Reading a nanobody interface on an Oxalobacter DUF3168 protein, one substitution at a time

The target is a DUF3168 domain-containing protein from Oxalobacter, and the binder is a nanobody; residues in both are numbered sequentially along the chain shown.

Target sequence: MSLQSEFETLVGASCDNRVYPNVAPAEAEKPYLTYFRASSVPATLDMDSEEVIQLFNTVLQVDACAATYTEAVNLAHDVRMKLREWERQNKVRQEKDLYEVETGLHHVVCEISVWHP

Starting nanobody sequence: QVQLVETGGGLVQPGGSLRLSCAASGFSDPESPMGWARQVPGKGLEWVSYIYYKGAAYYQDSVKGRFTISRDNAKSTVYLQMNSLKPEDTAVYYCATIEYDEDSNEVIISWGQGTQVTVSS

Structure prediction before any mutation:
Amino acid sequence: MSLQSEFETLVGASCDNRVYPNVAPAEAEKPYLTYFRASSVPATLDMDSEEVIQLFNTVLQVDACAATYTEAVNLAHDVRMKLREWERQNKVRQEKDLYEVETGLHHVVCEISVWHP
Amino acid sequence: QVQLVETGGGLVQPGGSLRLSCAASGFSDPESPMGWARQVPGKGLEWVSYIYYKGAAYYQDSVKGRFTISRDNAKSTVYLQMNSLKPEDTAVYYCATIEYDEDSNEVIISWGQGTQVTVSS
């Protein structure tokens, strides 16, 4: 299972599985989550090695998007609670609020560092 | 500055067991993954096993079922229990902390001095 699929499975129940990579459909029901991979950095060893396990740190940016600020905050909180139960070592690096004028949506934006194979 | 102190290496017969220990101090995020890498003679370094702060562990295929990694978070110590040792497990084993540096967006690996494990009939 990819990191992306694992993340979608982890947080899906918080928003009736409305979890979209990169962009949401224009007519998506609210609230929903979008996410993208902001970076991925390997724990690099000697290039001569074979049959090795790998370890990456990936930063996901996750937006909790809703028609009201309270709904966005509540969705982001639910996401943070699920992250605490995730077996992947992770850390919320930053959380911030913004308002998207074009859609009229409130966003709570989370940057999450995740260790994974 | 991270300091890693390894113990537990030595000479053992095939089929024997050893337990490696490594105490770590000075790392900026003590909740970072810890692990063991080894350098087999004539080859480069390879990850053997690593373990998350919460205890989820990962192993390379050649050691699965024979090696067990564990950590004691209160002591910042990682262990590698090595059972059913084979001559091909002969290597210098290095303890490591694996940290993500948010400022540089880099993974920083800190190493111990290494401990020799020799499996010889």

Every structure and every effect on binding described here was computed by a structure prediction model judging the interface; nothing was measured.

The first variant carried Tyr52→Lys, in CDR2 of the starting design, which served as the first parent. With this substitution, the predicted hold of the binder on the target loosened greatly, and the parent stayed as it was. Tyr52 had lain against the target's Arg88, Gln89 and Trp115, and its side chain had hydrogen-bonded to the backbone of Trp115. Lys52 could not be placed reliably, so none of those contacts could be counted on. A likely reason is that a positive charge suits a site beside Arg88 and the largely nonpolar Trp115 poorly.

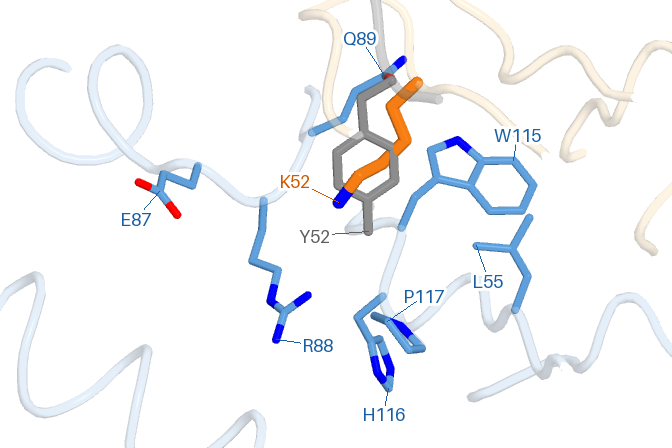
Tyr52→Lys in the binder, with the old side chain in gray, the new one in orange and target residues including Arg88, Gln89 and Trp115 in blue. Throughout, dashed lines are the polar contacts of just the one model drawn; some don't hold up in repeat predictions, and the text doesn't count them.

Next came Tyr50→Phe, also in CDR2. When it was introduced into the parent, predicted binding to the target improved, and this variant became the new parent. Tyr50 had sat against the target's Ile53 and Leu55 while its side chain hydrogen-bonded to the backbone of Gln54. Phe50 gave up that bond but kept both nonpolar neighbors and also rested against Gln54. Elsewhere, the binder's Pro33 reached Leu55, and Trp47 gained a hydrogen bond to the backbone of Ala43. The ring probably mattered more here than the hydroxyl.

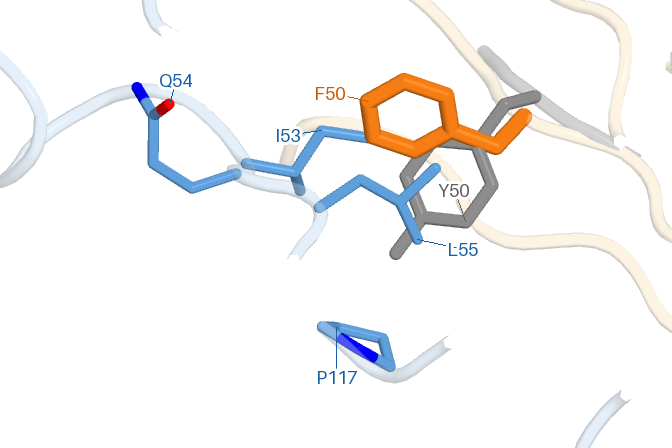
Tyr50→Phe in the binder, shown with the target's Ile53, Gln54, Leu55 and Pro117.

The third variant carried Glu102→Thr, in CDR3. Probably, by the model's estimate, it left the binder holding the target just as tightly, so the parent was kept. Glu102 had formed a salt bridge with the target's Arg93 and lay against it. Thr102 still touched Arg93 but, having no charge, could not keep the salt bridge. The prediction therefore gave little weight to losing that charge pair.

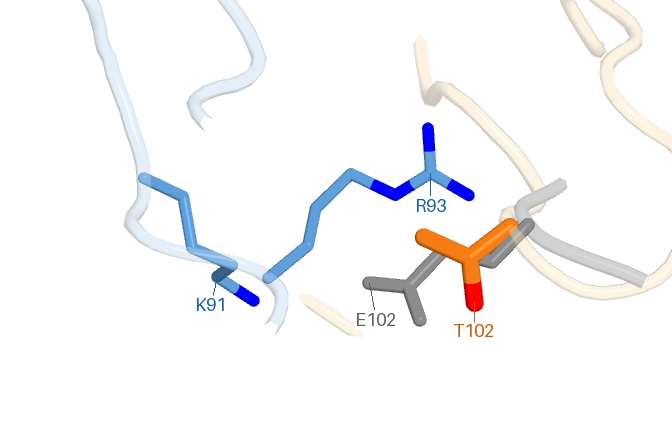
Glu102→Thr in the binder, shown with the target's Lys91 and Arg93.

Ser32→Gly followed, in CDR1. Despite this substitution, the predicted interaction was essentially undisturbed, and the parent did not change. Ser32 had made no steady contact with the target, and Gly32 made only a slight one with Gln89. With so little at stake on either side of the exchange, a neutral result is unsurprising.

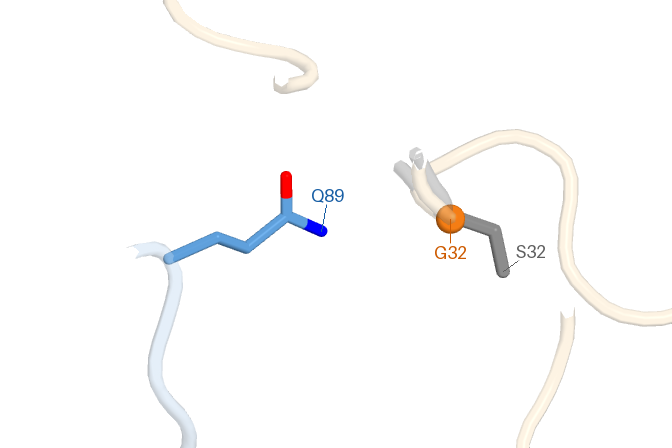
Ser32→Gly in the binder, shown with the target's Gln89.

Phe50→Ile returned to the CDR2 position already altered. With Ile in place, the nanobody plausibly bound the target worse, according to the prediction, and Phe50 was retained. Phe50 had touched Ile53, Gln54 and Leu55 of the target; Ile50 kept only Leu55, and the binder's Pro33 lost its own contact with Leu55. The likely reason is that the branched, smaller side chain could not cover what the aromatic ring had covered.

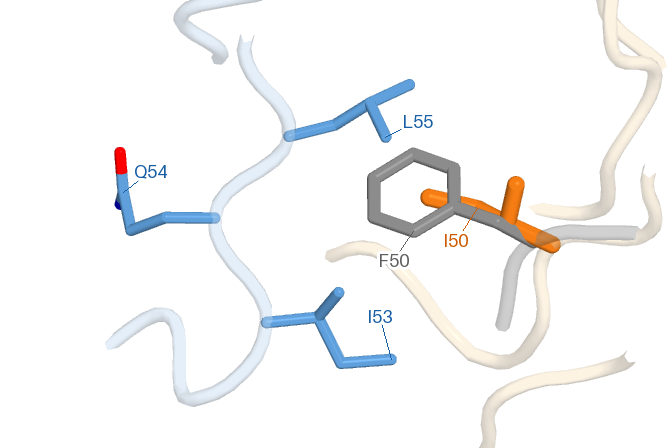
Phe50→Ile in the binder, shown with the target's Ile53, Gln54 and Leu55.

The next variant carried Glu102→Leu in CDR3. With it, the predicted hold of the binder on the target was about unchanged, and the parent stood. The salt bridge to the target's Arg93 disappeared, although Leu102 still lay against that residue, and the binder's Tyr100 gained a contact with Val41. As with Thr, removing the negative charge carried no clear predicted cost, this time with a larger, nonpolar side chain.

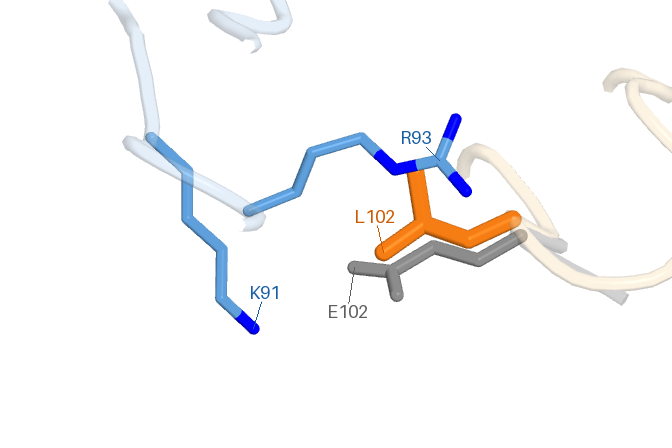
Glu102→Leu in the binder, shown with the target's Lys91 and Arg93.

Phe50→Leu was then introduced into the parent, and predicted binding to the target was weakened severely; Phe50 stayed. Leu50 still met the target's Ile53 and Leu55 and lost only the contact with Gln54. That is a small change for so large a drop, and the contacts alone do not explain why Leu fared worse than Ile. Both results do fit the inference that this CDR2 position favors an aromatic ring over an aliphatic side chain.

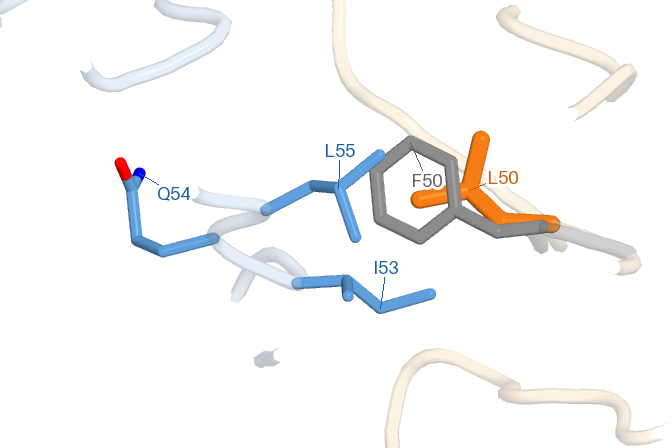
Phe50→Leu in the binder, shown with the target's Ile53, Gln54 and Leu55.

Tyr58→Trp tested another CDR2 aromatic. Probably, in the model's view, it left the binder holding the target less tightly, and the parent was kept. Tyr58 had hydrogen-bonded to Glu87 and Arg88 of the target and rested against Pro117. Trp58 lost all three and moved against Ile53, while the binder's Phe50 lost its own contact with Ile53. The larger ring system seems to have given up polar contacts and crowded a useful neighbor.

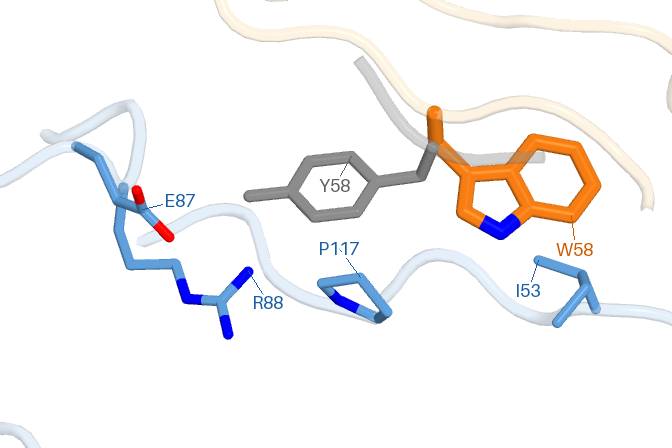
Tyr58→Trp in the binder, shown with the target's Ile53, Glu87, Arg88 and Pro117.

In CDR1, Pro33→Thr came next. Due to this substitution, the predicted interaction was undermined, and Pro33 remained in the parent. Pro33 had been firmly in contact with Leu55, Gln89 and Trp115 of the target. Thr33 was near the same three residues but met each only lightly. A plausible reason is that a more polar side chain is a poorer partner for the nonpolar surfaces of Leu55 and Trp115.

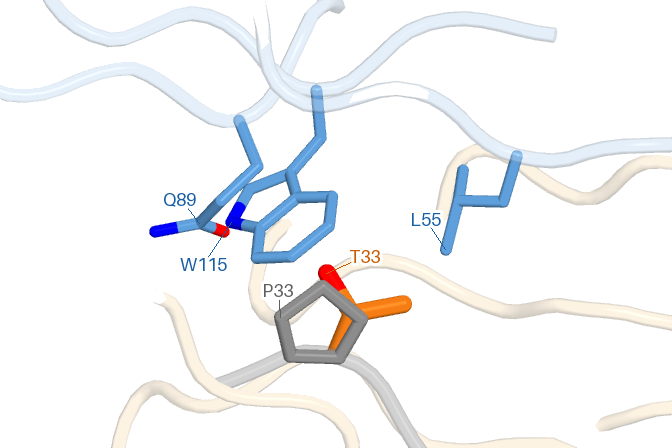
Pro33→Thr in the binder, shown with the target's Leu55, Gln89 and Trp115.

Tyr52→Lys was then tried again, now alongside Phe50. With Lys in place, the nanobody plausibly bound the target far worse, again by prediction, and the parent was unchanged. In this parent, Tyr52 touched Glu87 as well as Arg88, Gln89 and Trp115, and kept its hydrogen bond to the backbone of Trp115. Once more Lys52 had no dependable position. Phe50 had not made the site more welcoming to Lys, even with the target's negatively charged Glu87 nearby.

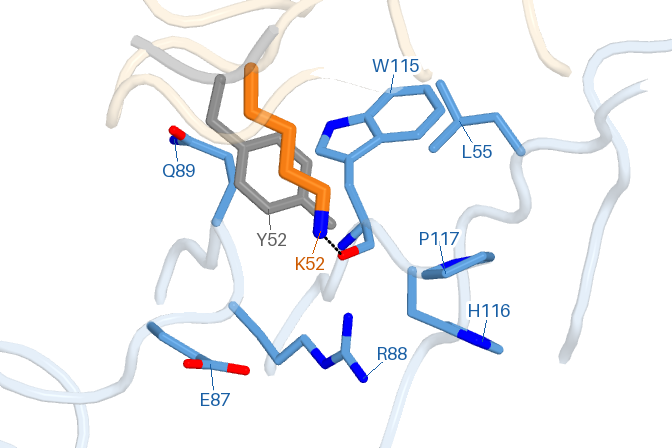
Tyr52→Lys in the binder carrying Phe50, shown with target residues including Glu87, Arg88, Gln89 and Trp115.

Ser32→Pro revisited the quiet CDR1 position. With it, the predicted hold of the binder on the target stayed about the same, and the parent was kept. Ser32 had no steady partner on the target, and Pro32 only grazed Gln89. Together with the Gly result, this suggests that the side chain at position 32 contributes little.

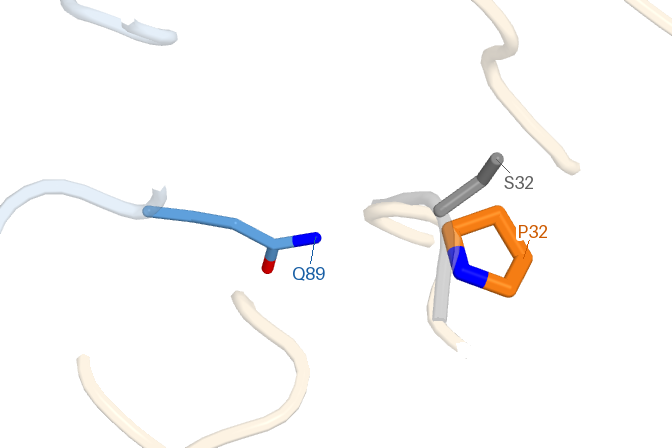
Ser32→Pro in the binder, shown with the target's Gln89.

In CDR3, Ile109→Trp was introduced into the parent, and predicted binding to the target was weakened greatly; Ile109 was retained. Ile109 had rested against the target's Ala43, and Trp109 covered both Ala43 and Leu45. Meanwhile, Pro33 lost Leu55, Trp47 lost its hydrogen bond to the backbone of Ala43, and the backbone of Tyr53 lost its hydrogen bond to Gln89. The bulk of Trp probably disturbed more of the interface than its extra contact repaid.

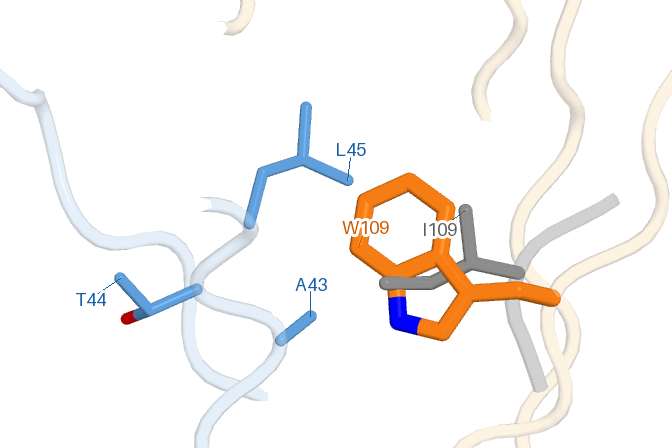
Ile109→Trp in the binder, shown with the target's Ala43, Thr44 and Leu45.

Ala56→Leu extended a small CDR2 side chain. Probably, in the model's estimate, it left the binder holding the target more tightly, and this variant became the new parent, carrying Phe50 and Leu56 together. Ala56 had only brushed the target's Glu87, whereas Leu56 lay properly against it. The longer side chain likely helped by reaching a surface that Ala could not cover, although it offers no partner for Glu87's charge.

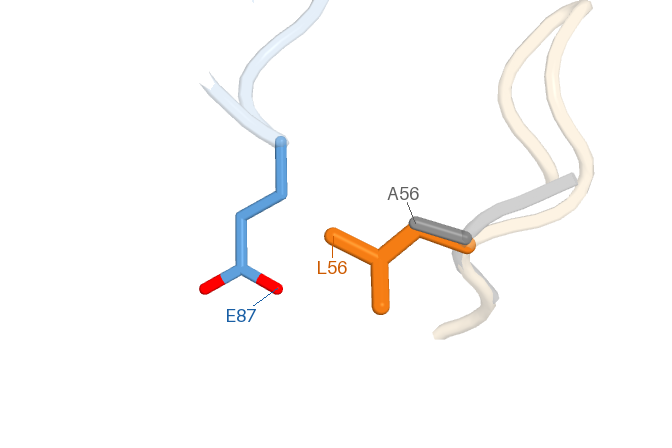
Ala56→Leu in the binder, shown with the target's Glu87.

Val107→Phe enlarged a CDR3 side chain. Due to this substitution, the predicted interaction was badly undermined, and the parent stood. Val107 had touched Val41, Pro42, Ala43 and Trp115 of the target; Phe107 kept all four and added Phe56 and Asn57. Tyr52 and Tyr100 also gained contacts, but Gln60 lost Val52, Tyr100 lost Val59 and Ile109 lost Ala43. Phe was probably too large for this spot and shifted its neighbors.

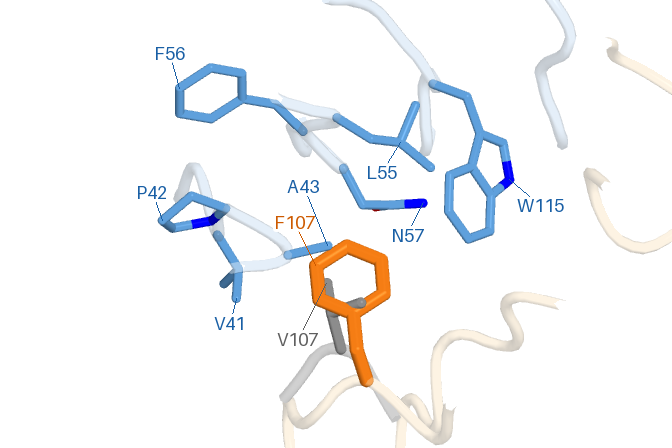
Val107→Phe in the binder, shown with target residues including Val41, Pro42, Ala43, Phe56 and Trp115.

Tyr100→Phe, also in CDR3, removed only a hydroxyl. With Phe in place, the nanobody plausibly bound the target about as well, by prediction, and Tyr100 was kept. Tyr100 had lain against Asn57, Val59 and Trp115 of the target; Phe100 kept these and added Val41. The aromatic ring was common to both, so the hydroxyl probably added little in this parent.

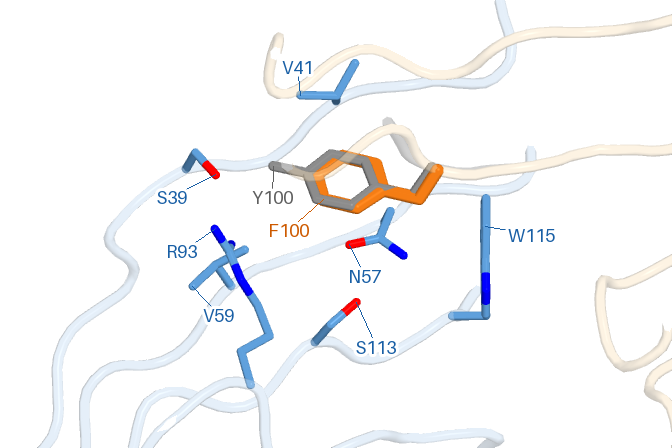
Tyr100→Phe in the binder, shown with target residues including Val41, Asn57, Val59 and Trp115.

Tyr59→Phe made the same exchange in CDR2. With it, the predicted hold of the binder on the target was about unchanged, and the parent remained. Both Tyr59 and Phe59 made only a faint contact with the target's Ile53. Losing the hydroxyl therefore removed no visible partner.

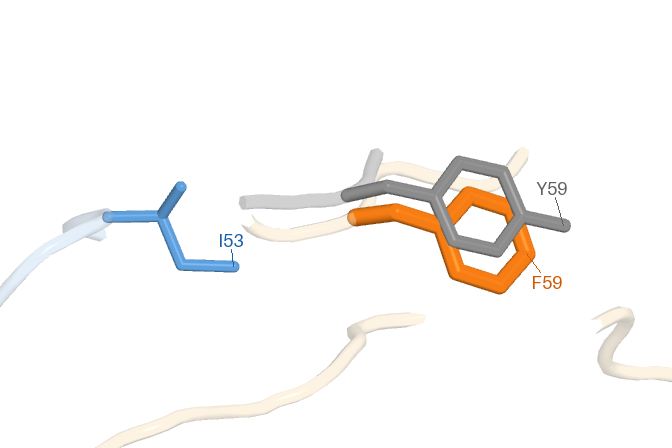
Tyr59→Phe in the binder, shown with the target's Ile53.

When Glu102→Val was introduced into the parent, predicted binding was left essentially unchanged, and Glu102 stayed. Val102 lost the salt bridge to the target's Arg93 but still lay against it. Like Thr and Leu before it, Val suggests that a neutral side chain is tolerated here.

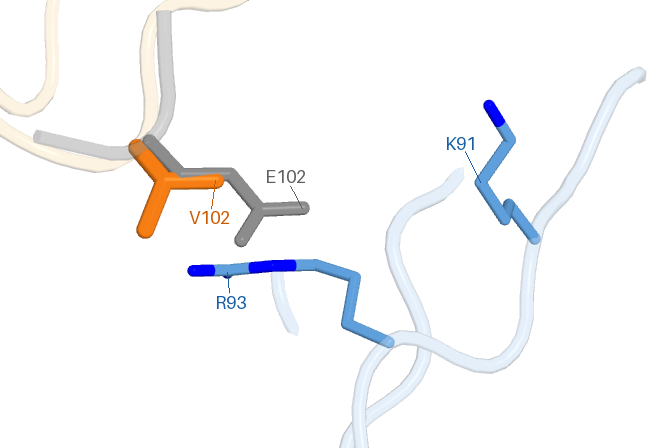
Glu102→Val in the binder, shown with the target's Lys91 and Arg93.

Tyr52→Trp put a larger aromatic at the site where Lys had been tried. Probably, as modelled, it left the binder holding the target much less tightly, and the parent was kept. Trp52 reached Leu55, Gln89, Trp115, His116 and Pro117 but lost Arg88 and the hydrogen bond to the backbone of Trp115. Lys54 gained a hydrogen bond to the backbone of Trp86, while Pro33, Phe50 and Val107 each lost a contact. Excess size is the likely problem.

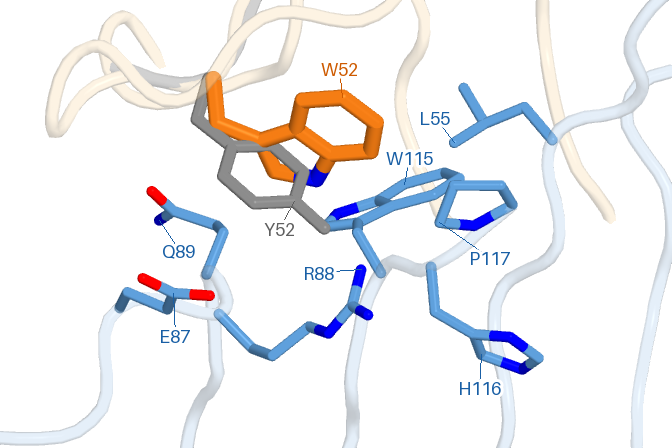
Tyr52→Trp in the binder, shown with target residues including Leu55, Gln89, Trp115, His116 and Pro117.

Tyr52→Leu tried a smaller, nonpolar side chain there. Due to this substitution, the predicted interaction was reinforced, and the variant became the new parent. Leu52 kept Gln89 and Trp115 of the target but gave up Arg88 and the hydrogen bond to the backbone of Trp115. The contact list, which shrank, does not explain the gain; a compact nonpolar group may simply suit Trp115 better.

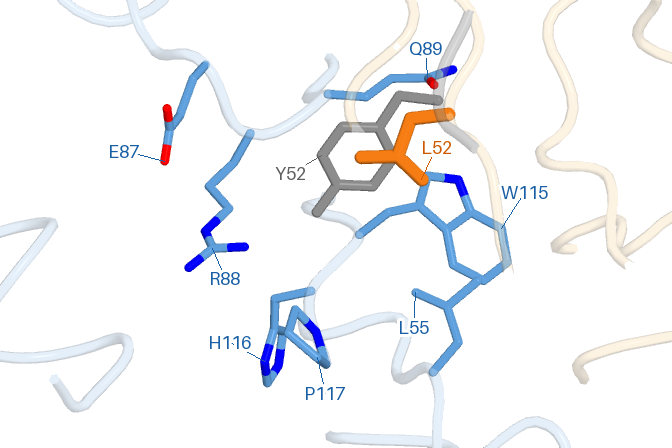
Tyr52→Leu in the binder, shown with target residues including Arg88, Gln89 and Trp115.

That variant was the best overall. It combined Tyr50→Phe, Ala56→Leu and Tyr52→Leu, and was predicted to bind far better than the starting design.

Final nanobody sequence: QVQLVETGGGLVQPGGSLRLSCAASGFSDPESPMGWARQVPGKGLEWVSFILYKGLAYYQDSVKGRFTISRDNAKSTVYLQMNSLKPEDTAVYYCATIEYDEDSNEVIISWGQGTQVTVSS

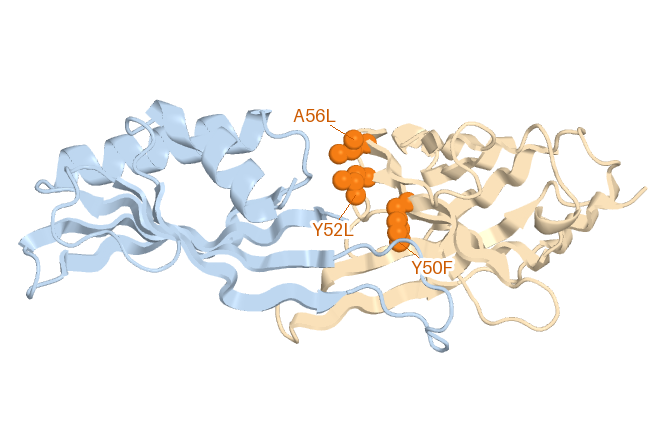
The whole final complex, with the target in pale blue, the binder in pale orange and the side chains that differ from the start as orange spheres.

What this target wants from a binder, as far as the predictions favor anything, is a well-fitted, mostly nonpolar surface. At position 50, they favor Phe against the target's Ile53 and Leu55, over Tyr, Ile or Leu. At 52, they favor compact, nonpolar Leu beside Trp115 and Gln89, while Lys and Trp are to be avoided; Leu was tried only with Phe50 and Leu56 present, so its benefit may depend on them. At 56, Leu covers Glu87 better than Ala does.

Other positions are best left alone. Pro33 suits Leu55 and Trp115 better than Thr, and Tyr58 keeps polar contacts near Arg88 that Trp loses. Val107 and Ile109 sit where much larger aromatics were predicted to be costly, even when they added contacts of their own. Position 100 accepts Tyr or Phe; a side chain without a ring was not tested there.

Positions 32 and 59 tolerated the changes tried, and 102 accepted Thr, Leu or Val in place of Glu, so the salt bridge to Arg93 appears dispensable in the model. The broader caution is to judge a substitution by what it does to its neighbors as well as by the contacts it gains.